Client: Which surface does this antibody Fv cover on its target, the single-stranded DNA-binding protein from Gammaproteobacteria?

Consultant: A helix carrying both charged and hydrophobic side chains, along with the neighbouring strands and loops. All structures here are modelled, and their effects on binding are computed rather than measured.

Client: The target sequence is: MAQRGVNKVILIGTLGQDPEIRYIPNGGAVGRLSIATNESWRDKQTGQQKEQTEWHKVVLFGKLAEIASEYLRKGSQVGTVANSR

The starting design is: VH: EVKLEESGGGLVQPGGSMKLSCAASGFTFSEHQMDWVRQSPEKGLEWVAEIESKRLGGATNYAESVKGRFTISRDDSRSVVYLQMNNLKPEDTGIYYCTGRRNRYWGQGTTLTVSS VL: DIVLTQSPASLAVSLGQRATISCRASESFINSLFNAINWFQQKAGQPPKFLIYAASNLASGVPARFSGSGSGTDFSLIIHPVEEDDTAVYFCQQLISDPPTFGGGTKLEIK

The two are predicted to dock like this:
């Protein structure tokens, strides 16, 4: 059986609110994002289309937190589609 | 309407000094990072310096080519960002843009020429 | 430093057609929360104008005929349909890795 490598993480989501950011002296910026993701699939047992919204709390540090606070807003799309194959 | 207006450019001899100013309006200046970006035919667009908002630590960073020679500062009460440039070199020649919100807002630029 | 290589260096596109401008990063952004590639438009005698942030989000006031995509090392700016007013140089920029860097620009002309 072939080695299964790290599978892709597909995270394309939308901010549910503006980023929260604060500065911790000597620790840099800390930002929090609330990201909604939607997935759909066909249920093999019922044949029905299924949809699911998941909420992710993401914490950012340093420069990325600063950039997020400057650029992102409620409704901004974020994430990277990466294929392991 | 966001406005960024640079001033202070001109002709200067190598080894000289120049101070650029940028007056900002139309946004909450004190809450945002300000940057200087320069443009020349030889190097294109080149980030020069940044200064973060005081609330987020007020950190400054510089391009390696200007480190030790340039100093960025801000005056939040006047909504002005400055770039003090010392020991100027011909390769510093270009149009200097003041930018806000991590290059989201751009001024019209001021031209610096370093030539003997 | 991350080098952003734009291609082509210039292109000419007929009115109403599609223009595609590529930006390739010397290192991957796969682990970035958002693809921190911005796009700018610069018309002759003017400063750069902010068009697209985080690879695919339109800046305020930018017409829907502009779009951006990409991930990893490969990013694109697409203009469809191309209009006369789109004659400009287009730059990509990355903000994740210090120092921030710009691509060399792509000149778009309307035939």
């Amino acid at each position: 059986m072939a080695q299964r490598g790290v599978n892709k993480v597909i995270l394309i989501g939308t901010l549910g609110q503006d980023p929260e950011i604060r500065y911790i002296p000597n620790g840099g910026a800390v930002g929090r994002l609330s990201i909604a993701t939607n997935e759909s699939w066909r249920d093999k047992q019922t044949g029905q289309q299924k949809e699911q919204t998941e909420w992710h709390k993401v914490v950012l540090f340093g420069k990325l937190a600063e950039i997020a606070s400057e650029y992102l807003r409620k409704g901004s799309q974020v994430g990277t589609v990466a294929n392991s194959r | 309407e966001v406005k960024l207006e640079e001033s202070g450019g001109g002709l200067v001899q190598p080894g000289g000094s120049m101070k650029l100013s940028c007056a900002a309006s139309g946004f909450t200046f004190s809450e945002h990072q300000m940057d200087w970006v320069r443009q020349s035919p030889e190097k294109g667009l080149e980030w020069v310096a940044e200064i973060e908002s005081k609330r987020l630590g007020g950190a400054t960073n510089y391009a390696e080519s200007v480190k030790g020679r340039f100093t960025i500062s801000r005056d939040d009460s006047r909504s002005v960002v400055y770039l003090q440039m010392n020991n100027l070199k011909p390769e510093d020649t270009g149009i200097y843009y003041c930018t806000g919100r991590r290059n989201r807002y751009w001024g019209q630029g001021t031209t610096l020429t370093v030539s003997s | 430093d991350i080098v952003l290589t734009q291609s082509p260096a210039s292109l000419a596109v007929s009115l109403g057609q599609r223009a595609t401008i590529s930006c390739r990063a010397s290192e991957s952004f796969i682990n970035s929360l958002f693809n921190a590639i911005n796009w700018f438009q610069q018309k002759a005698g003017q400063p750069p104008k902010f068009l697209i942030y985080a690879a695919s989000n339109l800046a305020s006031g930018v017409p829907a005929r502009f779009s951006g995509s990409g991930s990893g090392t490969d990013f694109s700016l697409i203009i469809h349909p191309v209009e006369e007013d789109d004659t400009a140089v287009y730059f990509c920029q990355q903000l994740i890795s210090d120092p921030p860097t710009f691509g060399g620009g792509t000149k778009l002309e309307i035939k």

Consultant: I mark the binder's heavy and light chain residues HC and LC; unmarked residues are the target's. Numbering runs sequentially along each chain.

Client: Is the LC Tyr53His mutant a poorer binder than the starting design?

Consultant: Yes, it is predicted to be poorer. This framework tyrosine rests against Tyr71 and hydrogen-bonds to Ser76. Histidine yields no reliable pose, so a need for the larger, more hydrophobic ring is only an inference.

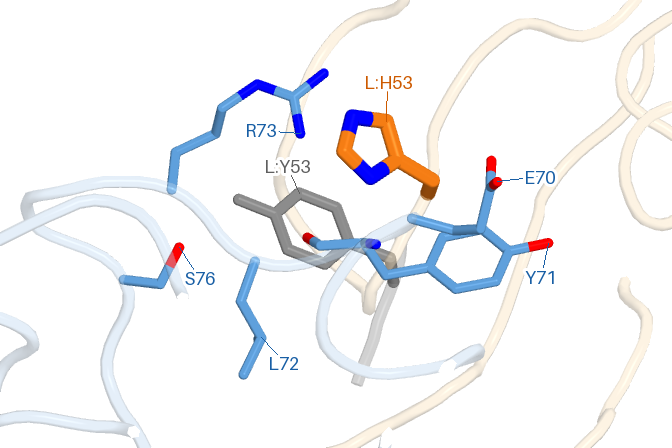
LC Tyr53His near Tyr71 and Ser76, with the old side chain gray, the new one orange and target residues blue. These views use one predicted model apiece and draw its polar contacts as dashes; the text goes by what most predictions agree on, which may be fewer bonds.

Client: Is binding gained or reduced with HC Arg101Gly and LC Ser32Thr?

Consultant: Gained, in the prediction, making this the incumbent. Glycine gives up arginine's bonds to Glu70 but removes a positive charge near Arg73, and HC Arg104 takes over the Glu70 salt bridge. LC Thr32 loses a backbone hydrogen bond to Thr80. Elsewhere, HC Arg55 meets Tyr23 while HC Leu56 leaves Ile21. Reduced repulsion may help, but neither replacement can be credited alone.

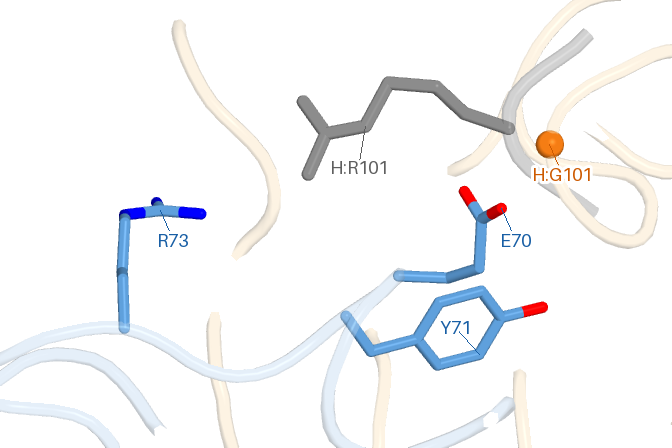
HC Arg101Gly beside Glu70, Tyr71 and Arg73.

Client: Are LC Asn57Ile and LC Ser60Ile likely to strengthen binding?

Consultant: No, they are expected to weaken it. The asparagine lies against Ser76 and Gln77 and hydrogen-bonds to the latter's backbone, which isoleucine's side chain cannot do. LC position 60 makes no lasting contact either way, so I suspect the lost asparagine.

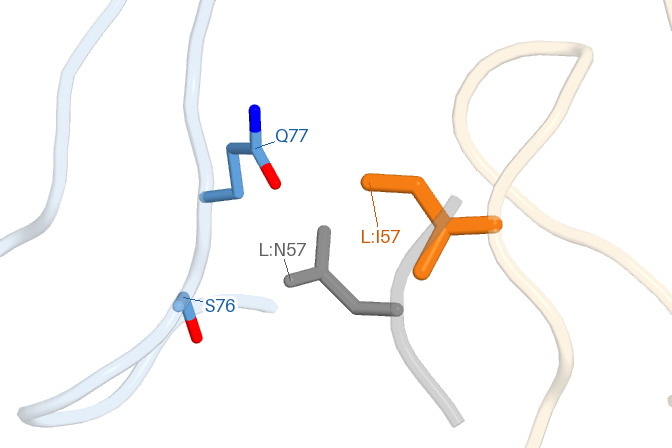
LC Asn57Ile beside Ser76 and Gln77.

Client: Is the mutant with HC Glu52Asp and HC Arg102Gln a poorer binder than the incumbent?

Consultant: No, it is modelled as equivalent, and ties are not carried forward. The shorter acid still sits near Glu66. Glutamine loses the Glu66 salt bridge but keeps the packing along the helix, suggesting that this charge is dispensable. Lys63 switches partners from LC Asp98 to HC Glu50.

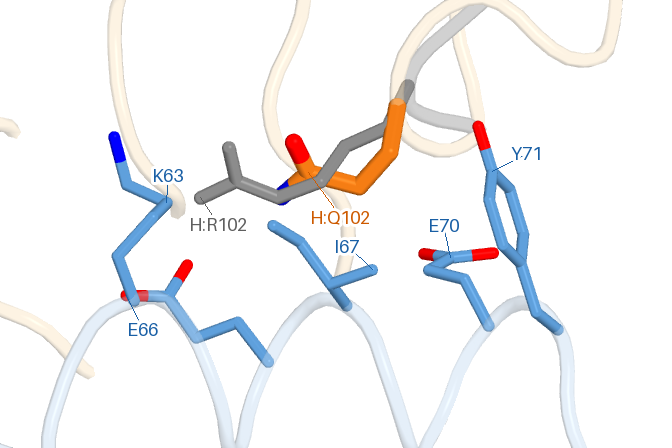
HC Arg102Gln among Glu66, Ile67, Glu70 and Tyr71.

Client: Is binding gained or reduced with LC Thr32Phe and LC Ser56Ala?

Consultant: Neither; predicted binding is unchanged. The phenylalanine and LC Ile96 both reach Leu64, while alanine grazes Gln77 just as serine does. The added packing brings no evident benefit.

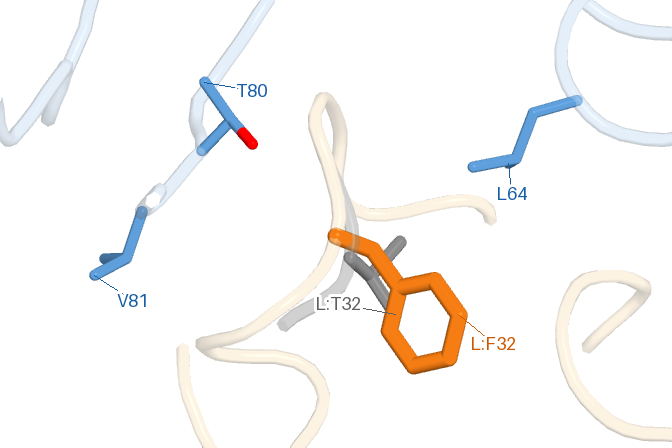
LC Thr32Phe with Leu64, Thr80 and Val81.

Client: Are LC Leu33Ile and LC Tyr53Phe likely to strengthen binding?

Consultant: No, probably neutral, according to the model. Isoleucine trades packing against Val58 and Leu60 for a backbone hydrogen bond with Gly79. Phenylalanine loses the Ser76 hydrogen bond but still covers Tyr71 and Leu72, so the ring seems more important than its hydroxyl.

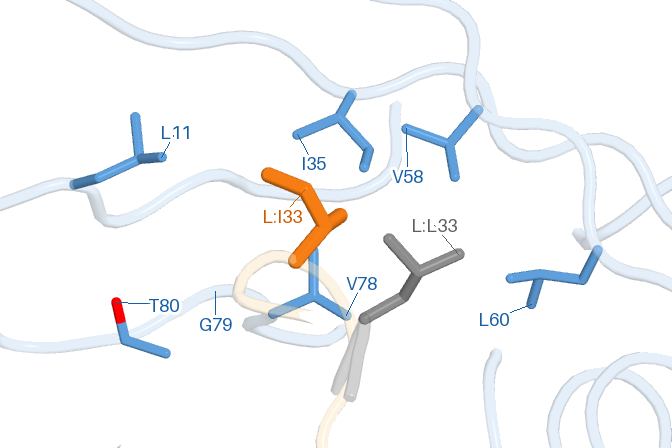
LC Leu33Ile near Val58, Leu60 and Gly79.

Client: Do HC Glu31Arg and HC Gly101Thr make a poorer binder than the incumbent?

Consultant: Yes, a poorer one by prediction. Beforehand, the glutamate has no stable contact and the glycine only brushes Glu70 and Tyr71. Branched threonine might crowd the loop, but the mutant cannot be placed reliably, leaving the cause open.

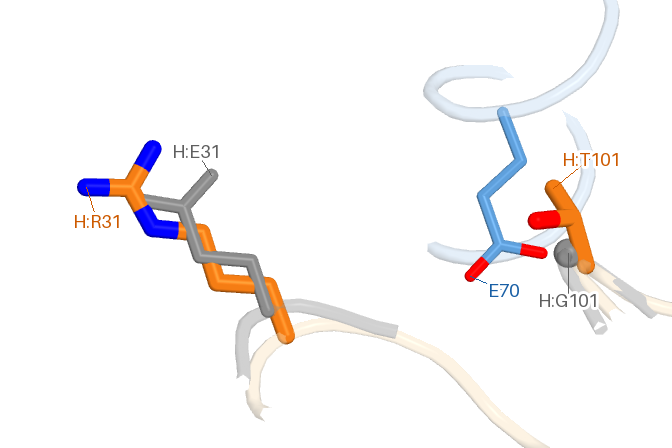
HC Gly101Thr and HC Glu31Arg with Glu70.

Client: Is binding gained or reduced with HC Arg102Tyr and HC Arg104Lys?

Consultant: Gained, as computed, and both join the incumbent. Tyrosine replaces the Glu66 salt bridge with a hydrogen bond and lies along Lys63, Glu66, Ile67 and Tyr71. Lysine keeps the bond to Glu70's backbone, though here it lacks arginine's salt bridge and packing. LC Leu95 also reaches Ile67. A ring with a polar tip plausibly suits this mixed surface, but the two effects are not separated.

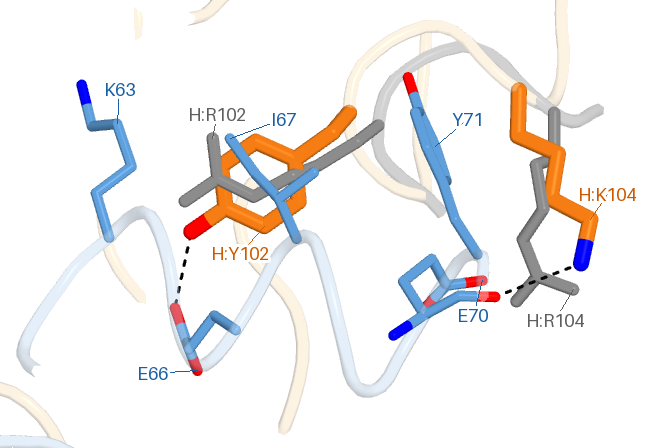
HC Arg102Tyr and HC Arg104Lys along Lys63, Glu66, Ile67, Glu70 and Tyr71.

Client: Are LC Asn35Tyr and LC Ser56Gln likely to strengthen binding?

Consultant: No, the expected effect is neutral. The larger side chains turn glancing contacts into packing against Gly79 and Gln77 respectively, apparently adding little.

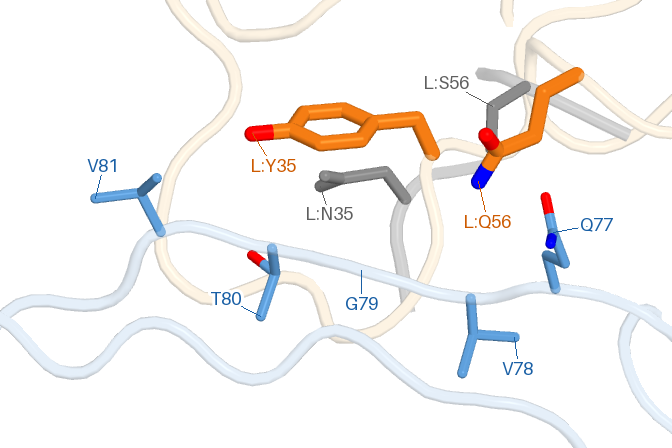
LC Asn35Tyr and LC Ser56Gln near Gln77, Gly79 and Thr80.

Client: Is the HC Leu56Ile mutant a poorer binder than the incumbent?

Consultant: No, it is predicted to be equivalent. Isoleucine loses leucine's contact with Gly28 but keeps Tyr23 and Glu66, so the two isomers seem to do much the same job.

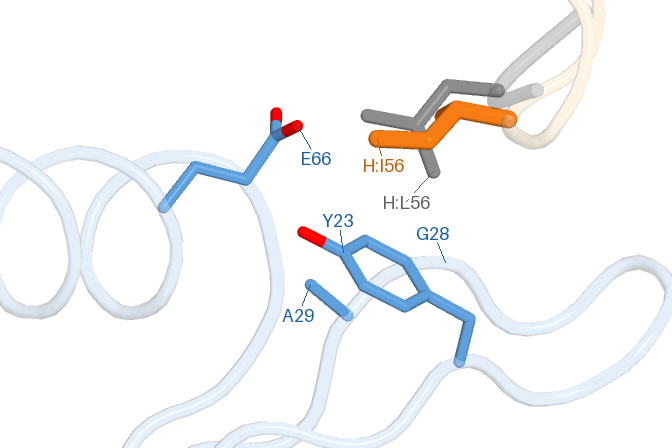
HC Leu56Ile beside Tyr23, Gly28 and Glu66.

Client: Is binding gained or reduced with HC Leu56Asp and LC Leu95Trp?

Consultant: Neither; it is computed as unchanged. Aspartate gives up leucine's packing and puts a negative charge near Glu66, while tryptophan keeps Ile67 but loses Tyr71. These changes look costly, and the contacts do not explain the tie.

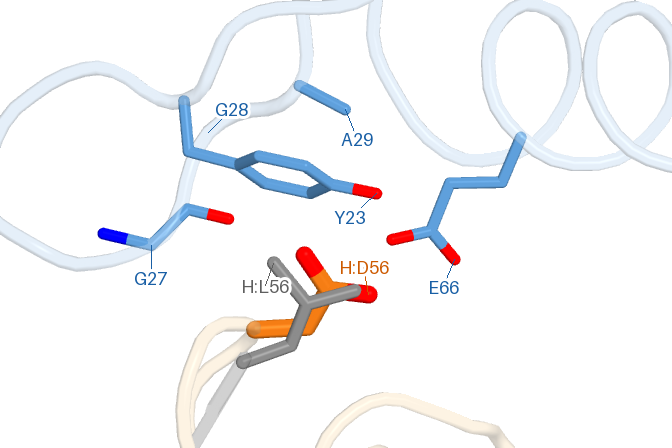
HC Leu56Asp near Tyr23, Gly28 and Glu66.

Client: Is LC Ile30Thr likely to strengthen binding?

Consultant: No, it is modelled as neutral. Isoleucine has no consistent partner, and threonine merely skims Thr80 and Ala82, as befits a position at the rim.

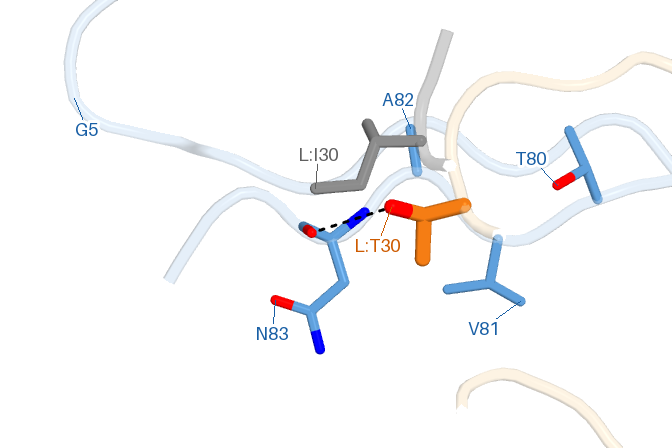
LC Ile30Thr near Thr80 and Ala82.

Client: Is the LC Asn57Trp mutant a poorer binder than the incumbent?

Consultant: Yes, far poorer in the prediction. Tryptophan settles against Gly75 and Ser76, and the bond to Gln77's backbone disappears. LC Tyr53 also loses Leu72 and Ser76, and LC Leu95 loses Ile67. Both replacements tried here remove that hydrogen bond, and the bulky indole may disturb the wider fit as well.

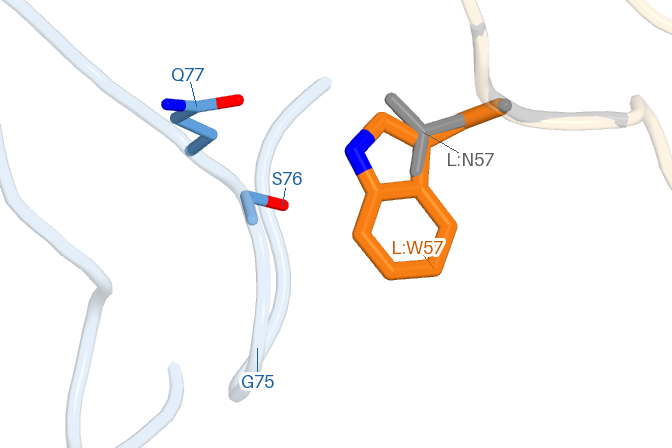
LC Asn57Trp near Gly75, Ser76 and Gln77, with the old binder laid onto the new pose.

Client: Is binding gained or reduced with HC Leu56Met?

Consultant: Gained, the model predicts, so it enters the incumbent. Methionine retains Tyr23, Gly28 and Glu66 and adds Ala29 and Gly62. Its longer, flexible chain probably reaches surface that leucine, isoleucine and aspartate all miss.

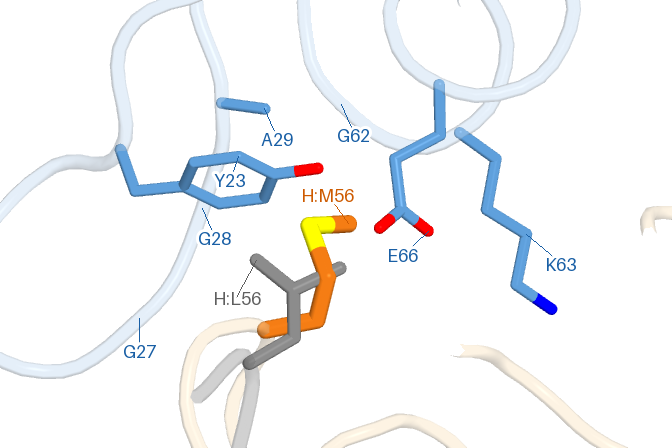
HC Leu56Met among Tyr23, Gly28, Ala29, Gly62 and Glu66.

Client: Is LC Ser97Thr likely to strengthen binding?

Consultant: No, it is expected to be neutral. Neither side chain holds a contact with the target. A backbone hydrogen bond appears between HC Met56 and Gly28, without evident benefit.

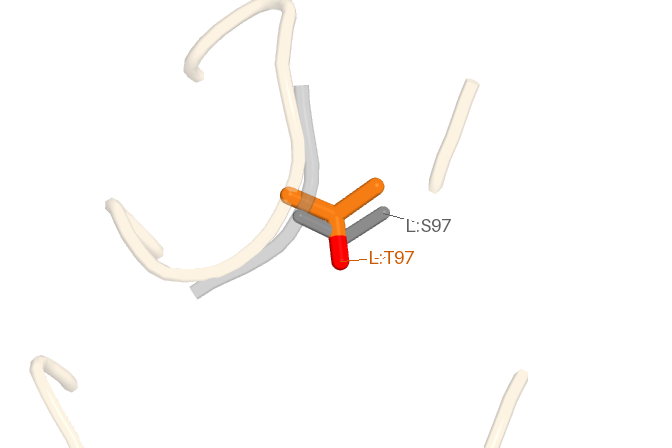
LC Ser97Thr, with no target residue close enough to be drawn.

Client: Do LC Ile30Ser and LC Leu33Val make a poorer binder than the incumbent?

Consultant: No, an equivalent one as modelled. LC position 30 still has no settled contact. Valine loses Val58 but keeps the backbone pairing with Gly79, which does not need a long side chain.

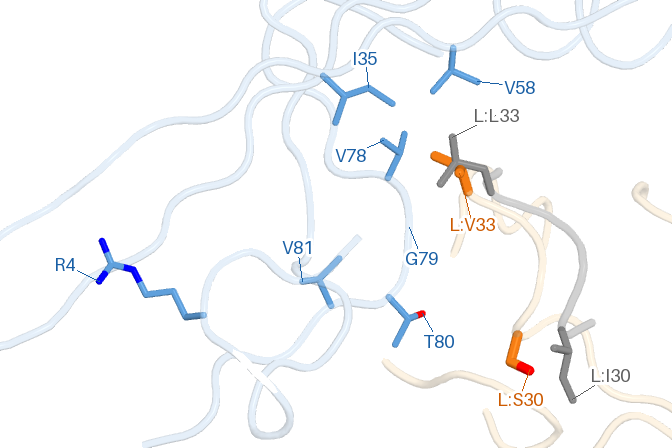
LC Leu33Val and LC Ile30Ser with Val58, Gly79 and Thr80.

Client: Is binding gained or reduced with HC Arg55Lys and LC Asn35Ile?

Consultant: Neither; the prediction is unchanged. Lysine still leans on Tyr23, though without arginine's hydrogen bond. Isoleucine just reaches Gly79, whereas the asparagine has no firm partner in the incumbent.

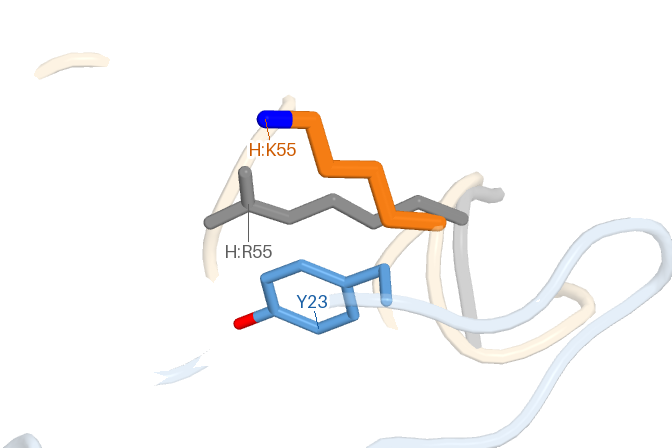
HC Arg55Lys beside Tyr23.

Client: Is HC His32Lys likely to strengthen binding?

Consultant: No, the computed effect is neutral. Histidine hardly meets Glu70, while lysine packs against it and forms a salt bridge. The cost of stripping water from the charges may offset their attraction.

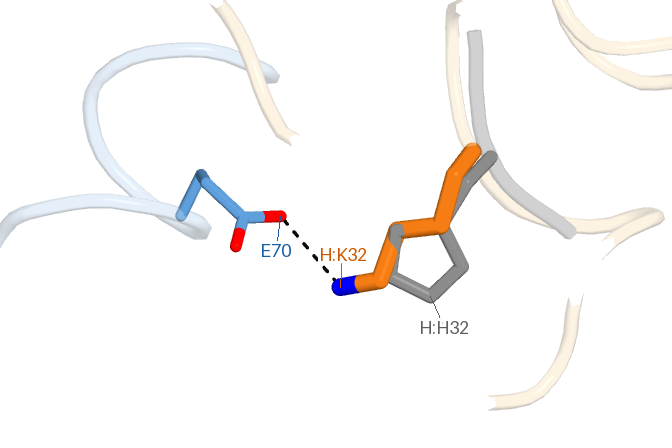
HC His32Lys beside Glu70.

Client: Which design comes out best overall?

Consultant: The one carrying HC Leu56Met, HC Arg101Gly, HC Arg102Tyr, HC Arg104Lys and LC Ser32Thr. It is predicted to bind far better than the start, with moderate confidence in its modelled interface.

Its sequence is: VH: EVKLEESGGGLVQPGGSMKLSCAASGFTFSEHQMDWVRQSPEKGLEWVAEIESKRMGGATNYAESVKGRFTISRDDSRSVVYLQMNNLKPEDTGIYYCTGGYNKYWGQGTTLTVSS VL: DIVLTQSPASLAVSLGQRATISCRASESFINTLFNAINWFQQKAGQPPKFLIYAASNLASGVPARFSGSGSGTDFSLIIHPVEEDDTAVYFCQQLISDPPTFGGGTKLEIK

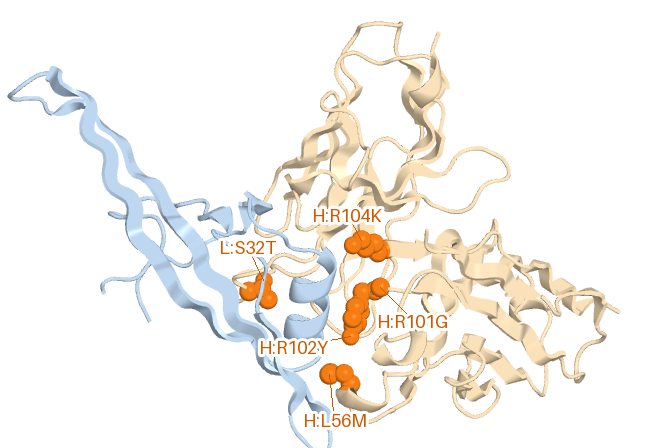
The whole final complex, with the target pale blue, the binder pale orange and side chains that differ from the start as orange spheres.

Client: What does this target want from a binder?

Consultant: The predictions favor hydrophobic cover for the helix, edged with hydrogen bonds. Tyr71 is surrounded by LC Asn38, LC Phe50, LC Tyr53, LC Leu95 and HC Tyr102. LC Phe34 nestles among Leu64, Ile67, Ala68, Leu72 and Val78, though no mutant tests it.

On HC, they favor flexible methionine at 56, the only gain traced to a single replacement. Glycine at 101, tyrosine at 102 and lysine at 104 are supported in combination, and that lysine does form a salt bridge with Glu70 in the final model. On LC, they favor a six-membered aromatic ring at 53 and a small hydrogen-bonding asparagine at 57, while 33 accepts several aliphatic side chains.

They argue against histidine at LC 53, bulky hydrophobic residues at LC 57, and pairing HC Arg31 with HC Thr101. Extra packing at the rim or another salt bridge to Glu70 brings no predicted gain.